Biochemist: The antibody Fv covers the N-terminus, a helical face and the C-terminal tail of a CARD domain-containing protein from Gadus morhua.

Target: LADLELRRVRCEFVKTVKISVIRGLLDDLLEQKVFSTEDKDSVMENERSRKDRARCLIDMVIGKGEKASRIMIASMKKKYYDLCSTLGLISSPAGVGELLP

Starting Fv: VH: QVQLVQSGAEVKETGESLNISCKVSGNTFGDYVISWVRQMPGNGLEWMGRIYIAKSYTNYRPSFQGHVTISADKSTSTAYLQWRSLKASDTAMYYCARTYVYRGPSILFIKIIDIWGQGTMVTVSS VL: EIVMTQSPLTLPVTPGAPASISCRSSQSLLFLDGFNYLDWYLQKPGQSPQLLIYLASNRLSGVPDRFSGSGSGTDFTLKISRVEAEDVGVYYCMQSLDDPDFGQGTRLEIK

Computed backbone of the complex, before any changes:
Amino acid sequence: LADLELRRVRCEFVKTVKISVIRGLLDDLLEQKVFSTEDKDSVMENERSRKDRARCLIDMVIGKGEKASRIMIASMKKKYYDLCSTLGLISSPAGVGELLP
Amino acid sequence: QVQLVQSGAEVKETGESLNISCKVSGNTFGDYVISWVRQMPGNGLEWMGRIYIAKSYTNYRPSFQGHVTISADKSTSTAYLQWRSLKASDTAMYYCARTYVYRGPSILFIKIIDIWGQGTMVTVSS
Amino acid sequence: EIVMTQSPLTLPVTPGAPASISCRSSQSLLFLDGFNYLDWYLQKPGQSPQLLIYLASNRLSGVPDRFSGSGSGTDFTLKISRVEAEDVGVYYCMQSLDDPDFGQGTRLEIK
């Protein structure tokens, strides 16, 4: 569940994400139609600090549901691989039990 | 071997409250995500929402938000579906089901609903 | 919400004959990782649903090889090469890309 993965990494994402990554993620989320122009504006123009912008971005994505959360993680893995590695998004399974033989 | 065991059938009147349960039993290493699925008489399956038992994180289909409450007791590995005031339209079979998550070499996430409880029939008379 | 539309809604089949069930989604289920997030379930009479096929074409262990899934994007098919009496029930497709949505079901009947 991608939203649970984002919840798991939220604190560290807020601490470490750079403004350039926030801008790039917003562009990707707009392109993939996860965010509207109003959503992007809410993150960049209505929030004042880097950390508040990071909080707004990740919380909005979680609130938009599972597909939105999958898209954010896919964008991060494609463009910001080192950040994903730092956050523990590259390999670990979600916090659920044994799967498929 | 993991099993989902649901509470027994319920016959209720409109306006009454109800709490039905889904207990996860068997080898229980790891945390569980439990979904609730409604099947109205003669109709298909409808996902209602889910809970991540370890943290009590819930997610609801918007049409069920505010109409039911999904909760859990981590200490007993039990999920609950609750109504404060039943309607006749709540008459249905209710399933709980486990969601597994698997990550393969080239897959972001696979999510499947693989283990289902036996169902709890809820009948609400007006 | 992704609307899942199945056809036919009722499928009478002569024993031993092939069967084919269509499922169409209102949005593409082909995700950025190259996989189609579409699953197939069977609900036999009086039983809970059971998973048959995941990611459009992968049979769950223990599912007979007469069942096969195919398709991509918005258009998916479940095929049964030779229908047996034990295959009677309602077949559902379900998208697993977002929070789940089921198709309305296809009732397979022996005629």
């Amino acid at each position: 569940l991608a939203d649970l993965e984002l919840r798991r990494v939220r604190c560290e994402f807020v601490k470490t994400v750079k403004i350039s990554v926030i801008r790039g993620l917003l562009d990707d989320l707009l392109e993939q139609k996860v965010f509207s122009t109003e959503d992007k504006d809410s993150v960049m123009e209505n929030e004042r600090s880097r950390k508040d912008r990071a909080r707004c971005l990740i919380d909005m994505v979680i609130g938009k549901g599972e597909k939105a959360s999958r898209i954010m993680i896919a964008s991060m893995k494609k463009k910001y691989y080192d950040l994903c590695s730092t956050l523990g998004l590259i390999s670990s399974p979600a916090g659920v039990g044994e799967l498929l033989p | 071997q993991v099993q989902l065991v649901q509470s027994g059938a319920e016959v209720k009147e409109t306006g009454e409250s109800l709490n039905i349960s889904c207990k996860v039993s068997g080898n229980t290493f790891g945390d569980y995500v439990i979904s609730w699925v409604r099947q109205m008489p003669g109709n298909g399956l409808e996902w209602m929402g889910r809970i991540y038992i370890a943290k009590s994180y819930t997610n609801y289909r918007p049409s069920f938000q505010g109409h039911v409450t999904i909760s859990a007791d981590k200490s007993t590995s039990t999920a609950y579906l609750q109504w404060r005031s039943l309607k006749a339209s709540d008459t249905a079979m209710y399933y709980c089901a486990r969601t597994y998550v698997y990550r393969g070499p080239s897959i972001l996430f696979i999510k499947i609903i693989d283990i289902w409880g036996q169902g709890t029939m809820v009948t609400v008379s007006s | 919400e992704i609307v899942m539309t199945q056809s036919p809604l009722t499928l009478p089949v002569t024993p031993g004959a092939p069967a084919s069930i269509s499922c169409r989604s209102s949005q593409s289920l082909l995700f950025l990782d190259g996989f189609n997030y579409l699953d197939w379930y069977l609900q036999k009479p009086g039983q809970s649903p059971q998973l048959l096929i995941y990611l459009a074409s992968n049979r769950l262990s223990g599912v007979p090889d007469r069942f096969s899934g195919s398709g991509s994007g918005t258009d998916f098919t479940l095929k049964i090469s030779r229908v047996e009496a034990e295959d009677v029930g309602v077949y559902y497709c379900m998208q697993s890309l977002d929070d789940p949505d089921f198709g309305q079901g296809t009732r397979l009947e022996i005629k």

Numbering is sequential along each chain. HC and LC mark the Fv's heavy and light chains; other residues are the target's.

Structural biologist: Every structure and outcome here is computed rather than measured. Each trial is compared with the baseline, the best design so far.

Biochemist: First comes HC Y102M+K111Y, in CDR-H3. HC Tyr102 touches Leu99 and Leu100; HC Lys111 touches Leu1 and pairs with Glu66, close to Arg70. Help, hindrance or neither?

Structural biologist: A large predicted help, so both carry forward. The pose shifts, and HC Met102 keeps Leu99. HC Tyr111 lies against Leu1 and Pro93 and hydrogen-bonds to Glu5 and the Leu1 backbone. Removing a positive charge beside Arg70 may contribute.

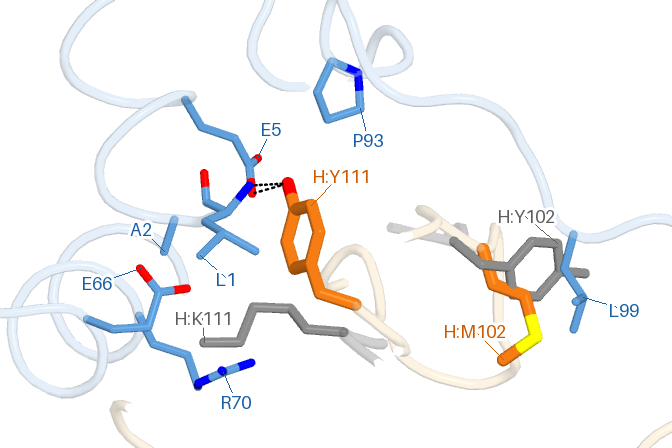
HC Y102M+K111Y near target Leu1, Glu5, Arg70 and Leu99, with old side chains gray, new ones orange and target residues blue. These views use one predicted model apiece and draw its polar contacts as dashes; the text goes by what most predictions agree on, which may be fewer bonds.

Biochemist: In HC I53T+M102Y, HC Ile53 has no steady contact and HC Met102 touches Leu99. Is this deleterious?

Structural biologist: Yes, as predicted. HC Thr53 makes no lasting contact and HC Tyr102 still meets Leu99, but contacts with Lys77 and Gly95 disappear. The ring may reposition the loop, though either substitution could be responsible.

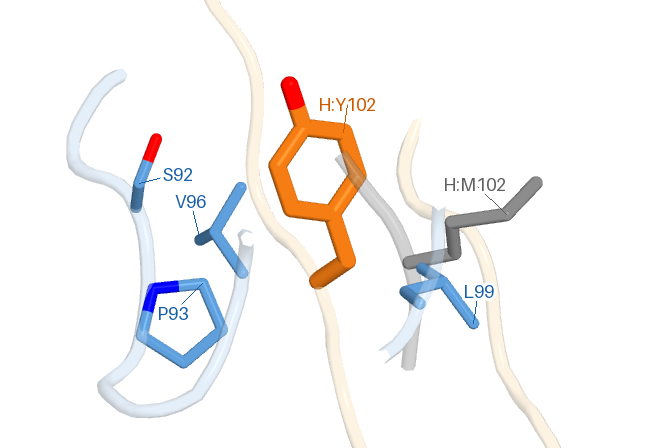
HC M102Y with target Pro93, Val96 and Leu99.

Biochemist: Does LC L32K+L60I strengthen binding? LC Leu32 rests on Gln32 and its backbone bonds to Lys78; LC Leu60 has no steady contact.

Structural biologist: No, predicted binding weakens greatly. LC Lys32 makes only a hydrogen bond to Gln32, and LC Ile60 stays clear. A positive charge probably sits poorly near Lys78.

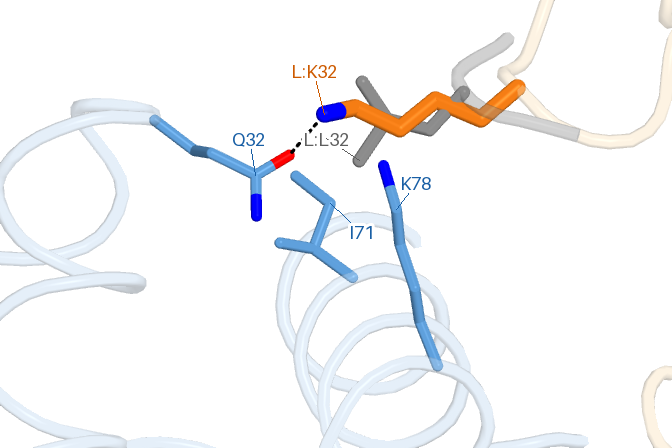
LC L32K with target Gln32, Ile71 and Lys78.

Biochemist: HC Tyr100 lies along Gly97 to Leu99, bonding to the tail's backbone, while LC Phe31 covers Arg70, Ile71 and Ala74. Your verdict on HC Y100W + LC F31W?

Structural biologist: A large predicted hindrance. The complex cannot be placed reliably, so the new contacts are unknown. Tryptophan may be too bulky at either site.

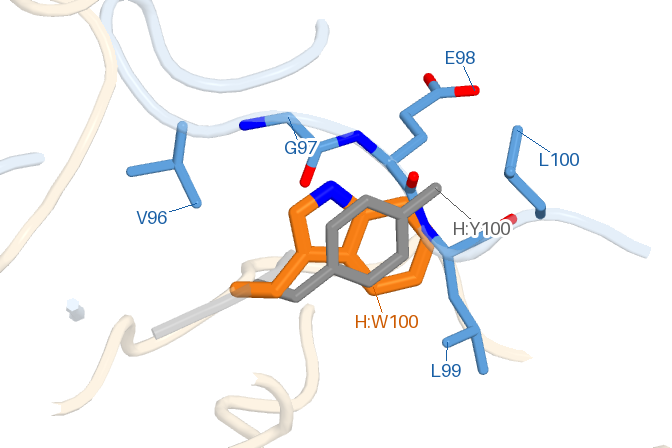
HC Y100W overlaid on the baseline pose, with target Val96 to Leu100.

Biochemist: Is HC K55Y + LC S96F deleterious? HC Lys55 has no steady contact, and LC Ser96 bonds to Arg70 through its backbone.

Structural biologist: No, it is predicted to be advantageous, and both join the baseline. HC Tyr55 reaches Leu4, while LC Phe96 keeps the backbone bond and adds Leu1. Covering these greasy leucines plausibly explains the gain.

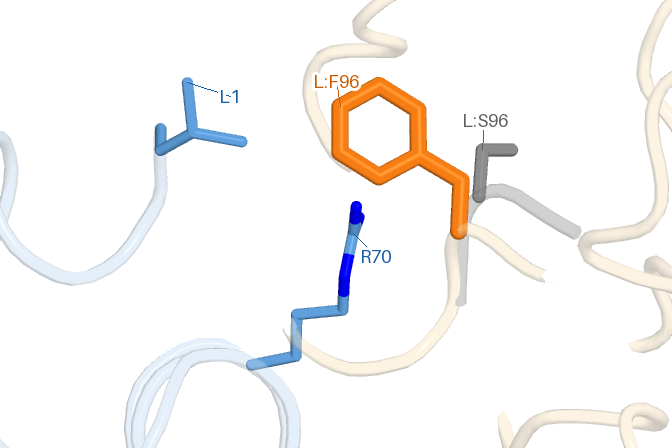
LC S96F with target Leu1 and Arg70.

Biochemist: HC Arg50 touches Leu1 and forms salt bridges with Asp3 and Glu66; HC Phe109 lies along Ile90 to Pro93. Does HC R50L+F109L bind more strongly?

Structural biologist: No, modelled binding is far weaker, and the pose moves. HC Leu50 retains only Leu1, while HC Leu109 touches Glu5, Pro93 and Val96 and bonds to Arg70 through its backbone. Losing both salt bridges is a likely cost, as may be losing the ring.

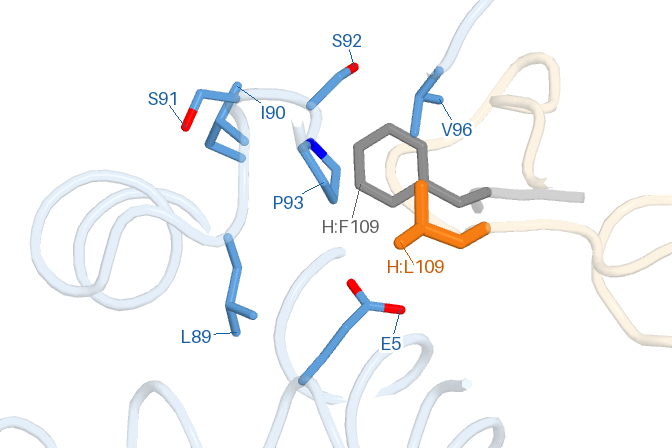
HC F109L with target Glu5, Leu89 to Pro93, and Val96.

Biochemist: What about HC V101M + LC D33Y? HC Val101 grazes Ser92, Pro93 and Glu98, and LC Asp33 has no steady partner.

Structural biologist: A large hindrance in the prediction. HC Met101 only brushes Leu99, and LC Tyr33 finds no partner. The pose shifts, taking HC Leu108 and LC Phe31 off Ala74, so the added bulk may disturb neighbouring packing.

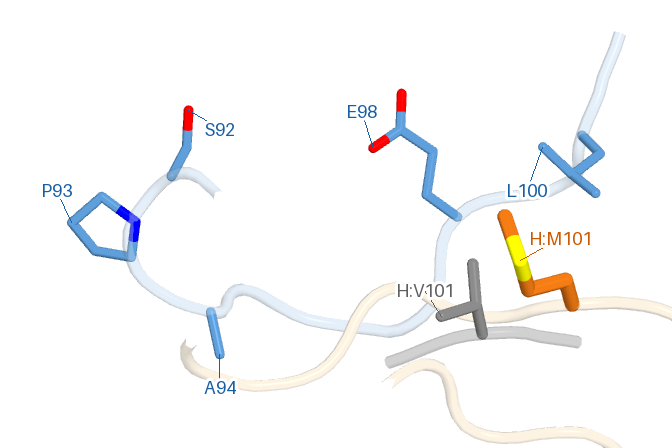
HC V101M with target Ser92, Pro93 and Glu98.

Biochemist: HC Tyr100 touches Glu98 and Leu99, bonding to the latter's backbone, and LC Asp99 sits near the like-charged Glu66. Is HC Y100F + LC D99N deleterious?

Structural biologist: No, it is predicted to be neutral, so the baseline stays. HC Phe100 rests on Gly97, and LC Asn99 skims Glu66. Either the hydroxyl matters little or relieved repulsion offsets its loss.

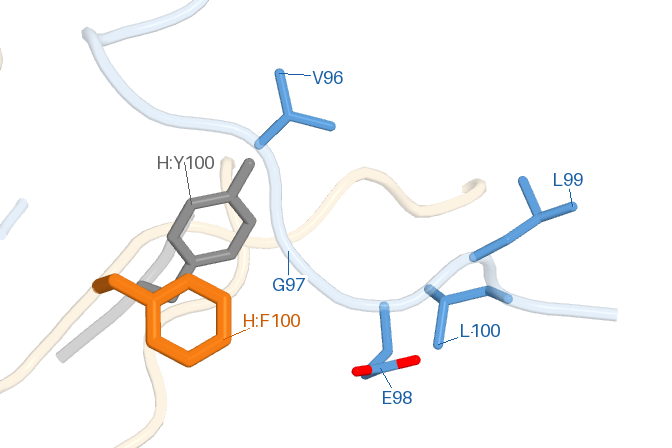
HC Y100F with target Val96 to Leu100.

Biochemist: Does HC G30M+Y52D strengthen binding? HC Gly30 has no steady contact; HC Tyr52 touches Asp3 and Leu4 and hydrogen-bonds to Asp3.

Structural biologist: Yes, stronger binding is predicted, and both are kept. HC Met30 reaches Gly95 and Val96. HC Asp52 retains Leu4, where HC Tyr57 takes over from HC Tyr55. The new nonpolar contact with the tail may outweigh the lost hydrogen bond.

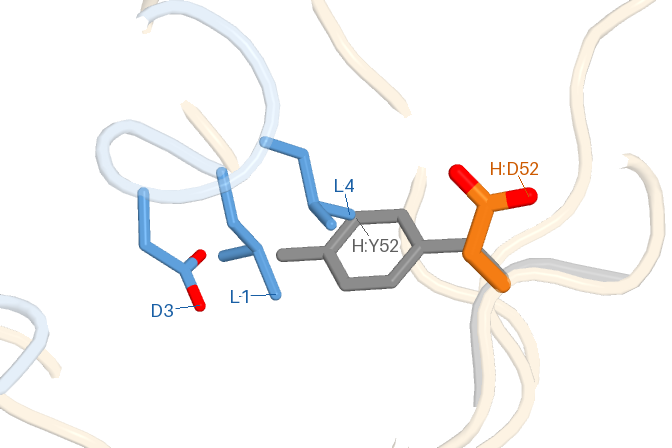
HC Y52D with target Leu1, Asp3 and Leu4.

Biochemist: HC Asp31 grazes Ala94, while LC Leu97 touches Lys67 and its backbone bonds to Arg70. How does HC D31E + LC L97Y fare?

Structural biologist: It is a predicted hindrance. Both new residues keep the old contacts, which leaves the decline unexplained.

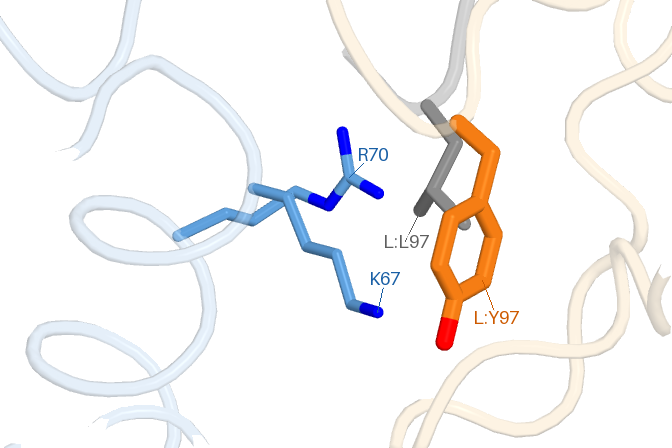
LC L97Y with target Lys67 and Arg70.

Biochemist: Is HC R103T + LC L97I deleterious? HC Arg103 pairs with Glu98 and bonds to Ser92 and the Ile90 backbone; LC Leu97 meets Lys67 and Arg70.

Structural biologist: No, the computed effect is neutral, and neither is kept. LC Ile97 preserves its contacts, while HC Thr103 loses them all. The arginine's bonds may be worth little, perhaps because water competes for them.

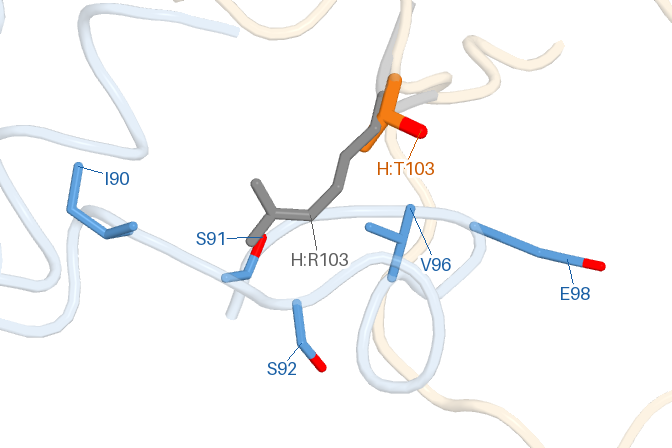
HC R103T with target Ile90, Ser92 and Glu98.

Biochemist: HC Asp52 touches Leu4, and LC Phe31 covers Arg70, Ile71 and Ala74. Does HC D52Q + LC F31Y improve binding?

Structural biologist: No, predicted binding falls sharply and the pose changes. HC Gln52 keeps Leu4, but LC Tyr31 retains only Arg70. This nonpolar patch may lack room for anything beyond phenylalanine, although the tyrosine and tryptophan each come with another substitution.

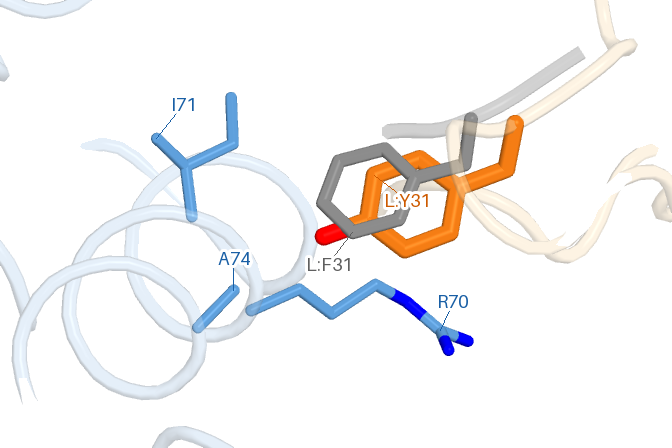
LC F31Y with target Arg70, Ile71 and Ala74.

Biochemist: Your verdict on LC Y54L+L97F? The framework's LC Tyr54 has no steady contact in this baseline, and LC Leu97 meets Lys67 and Arg70.

Structural biologist: A large predicted hindrance. LC Leu54 stays clear and LC Phe97 keeps both contacts, yet the pose shifts and HC Tyr111 loses its bond to Glu5. A ring may fit poorly at LC 97, or LC Tyr54 may support the loops.

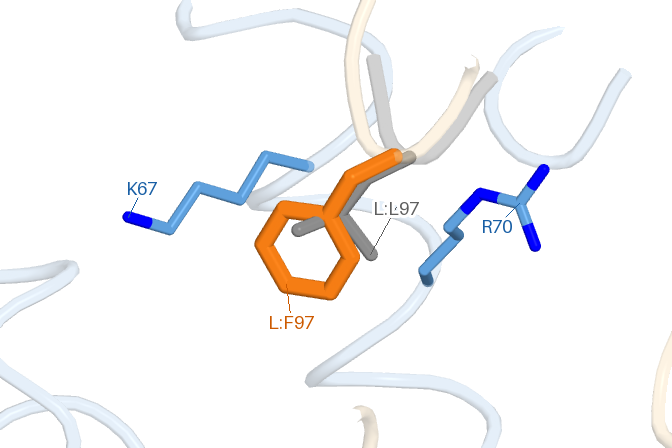
LC L97F with target Lys67 and Arg70.

Biochemist: HC Asp52 rests on Leu4, and LC Asp99 brushes Glu66. Is HC D52L + LC D99P deleterious?

Structural biologist: Yes, severely so in the model. HC Leu52 only grazes Leu4, HC Tyr57 loses it, and LC Pro99 has no steady contact. Proline may distort CDR-L3, or leucine may disrupt the packing around Leu4.

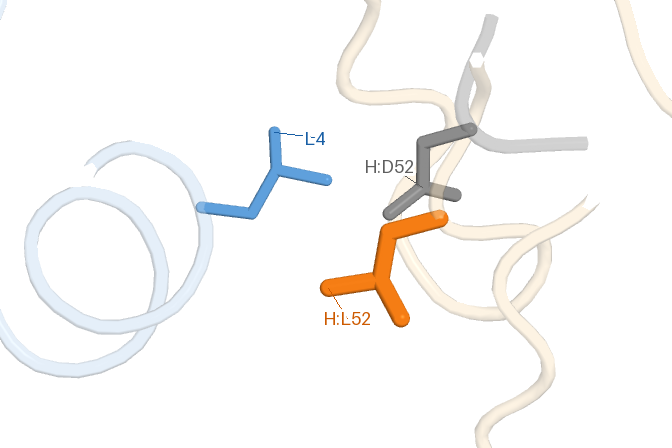
HC D52L with target Leu4.

Biochemist: HC Thr99 touches Leu1; LC Leu32 touches Gln32 and Ile71, its backbone bonding to Lys78. Does HC T99V + LC L32I strengthen binding?

Structural biologist: No, predicted binding roughly matches the baseline, which stands. HC Val99 keeps Leu1, and LC Ile32 keeps the backbone bond while moving onto Ala74, which LC Phe31 loses. Similar sizes probably make these swaps tolerable.

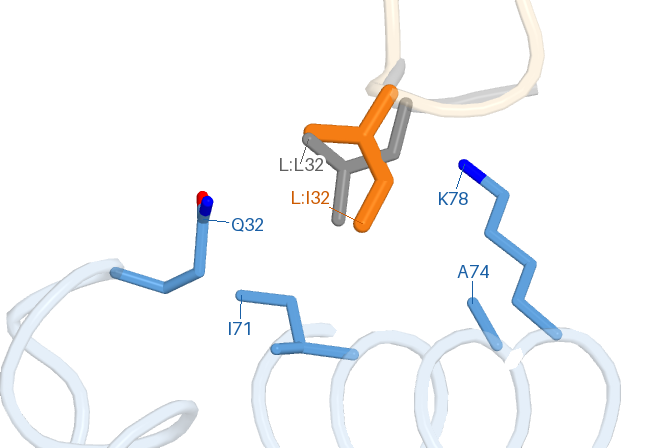
LC L32I with target Gln32, Ile71, Ala74 and Lys78.

Biochemist: Which design is best overall, and what does this target want?

Structural biologist: The best carries HC G30M+Y52D+K55Y+Y102M+K111Y and LC S96F, and is predicted to bind far better than the start.

Final Fv: VH: QVQLVQSGAEVKETGESLNISCKVSGNTFMDYVISWVRQMPGNGLEWMGRIDIAYSYTNYRPSFQGHVTISADKSTSTAYLQWRSLKASDTAMYYCARTYVMRGPSILFIYIIDIWGQGTMVTVSS VL: EIVMTQSPLTLPVTPGAPASISCRSSQSLLFLDGFNYLDWYLQKPGQSPQLLIYLASNRLSGVPDRFSGSGSGTDFTLKISRVEAEDVGVYYCMQFLDDPDFGQGTRLEIK

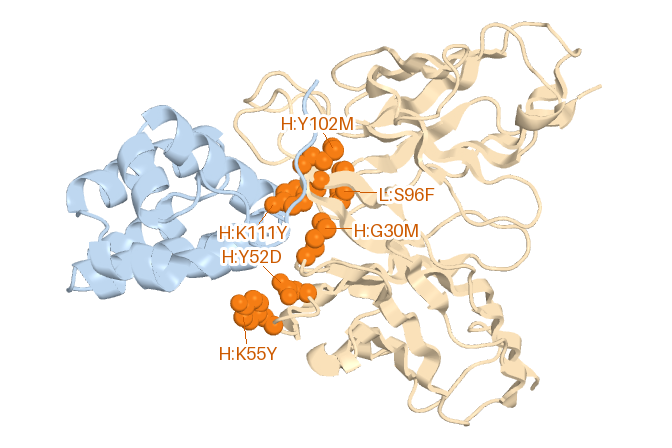
The final complex, target pale blue and binder pale orange, with side chains that differ from the start as orange spheres.

Structural biologist: Substitutions come in pairs, so individual credit is uncertain. The predictions favor aromatic rings around Leu1, from HC Tyr111 and LC Phe96, with HC Arg50 pairing with Asp3 and HC Asp52 beside Leu4. Along the tail, they favor nonpolar HC Met30, compact HC Val101 and aromatic HC Phe109. On the helical face, they favor phenylalanine at LC 31 and leucine or isoleucine at LC 32 and 97, where backbone bonds hold Lys78 and Arg70. They argue against lysine at LC 32 or HC 111, larger side chains at LC 31, rings at LC 97 and proline at LC 99.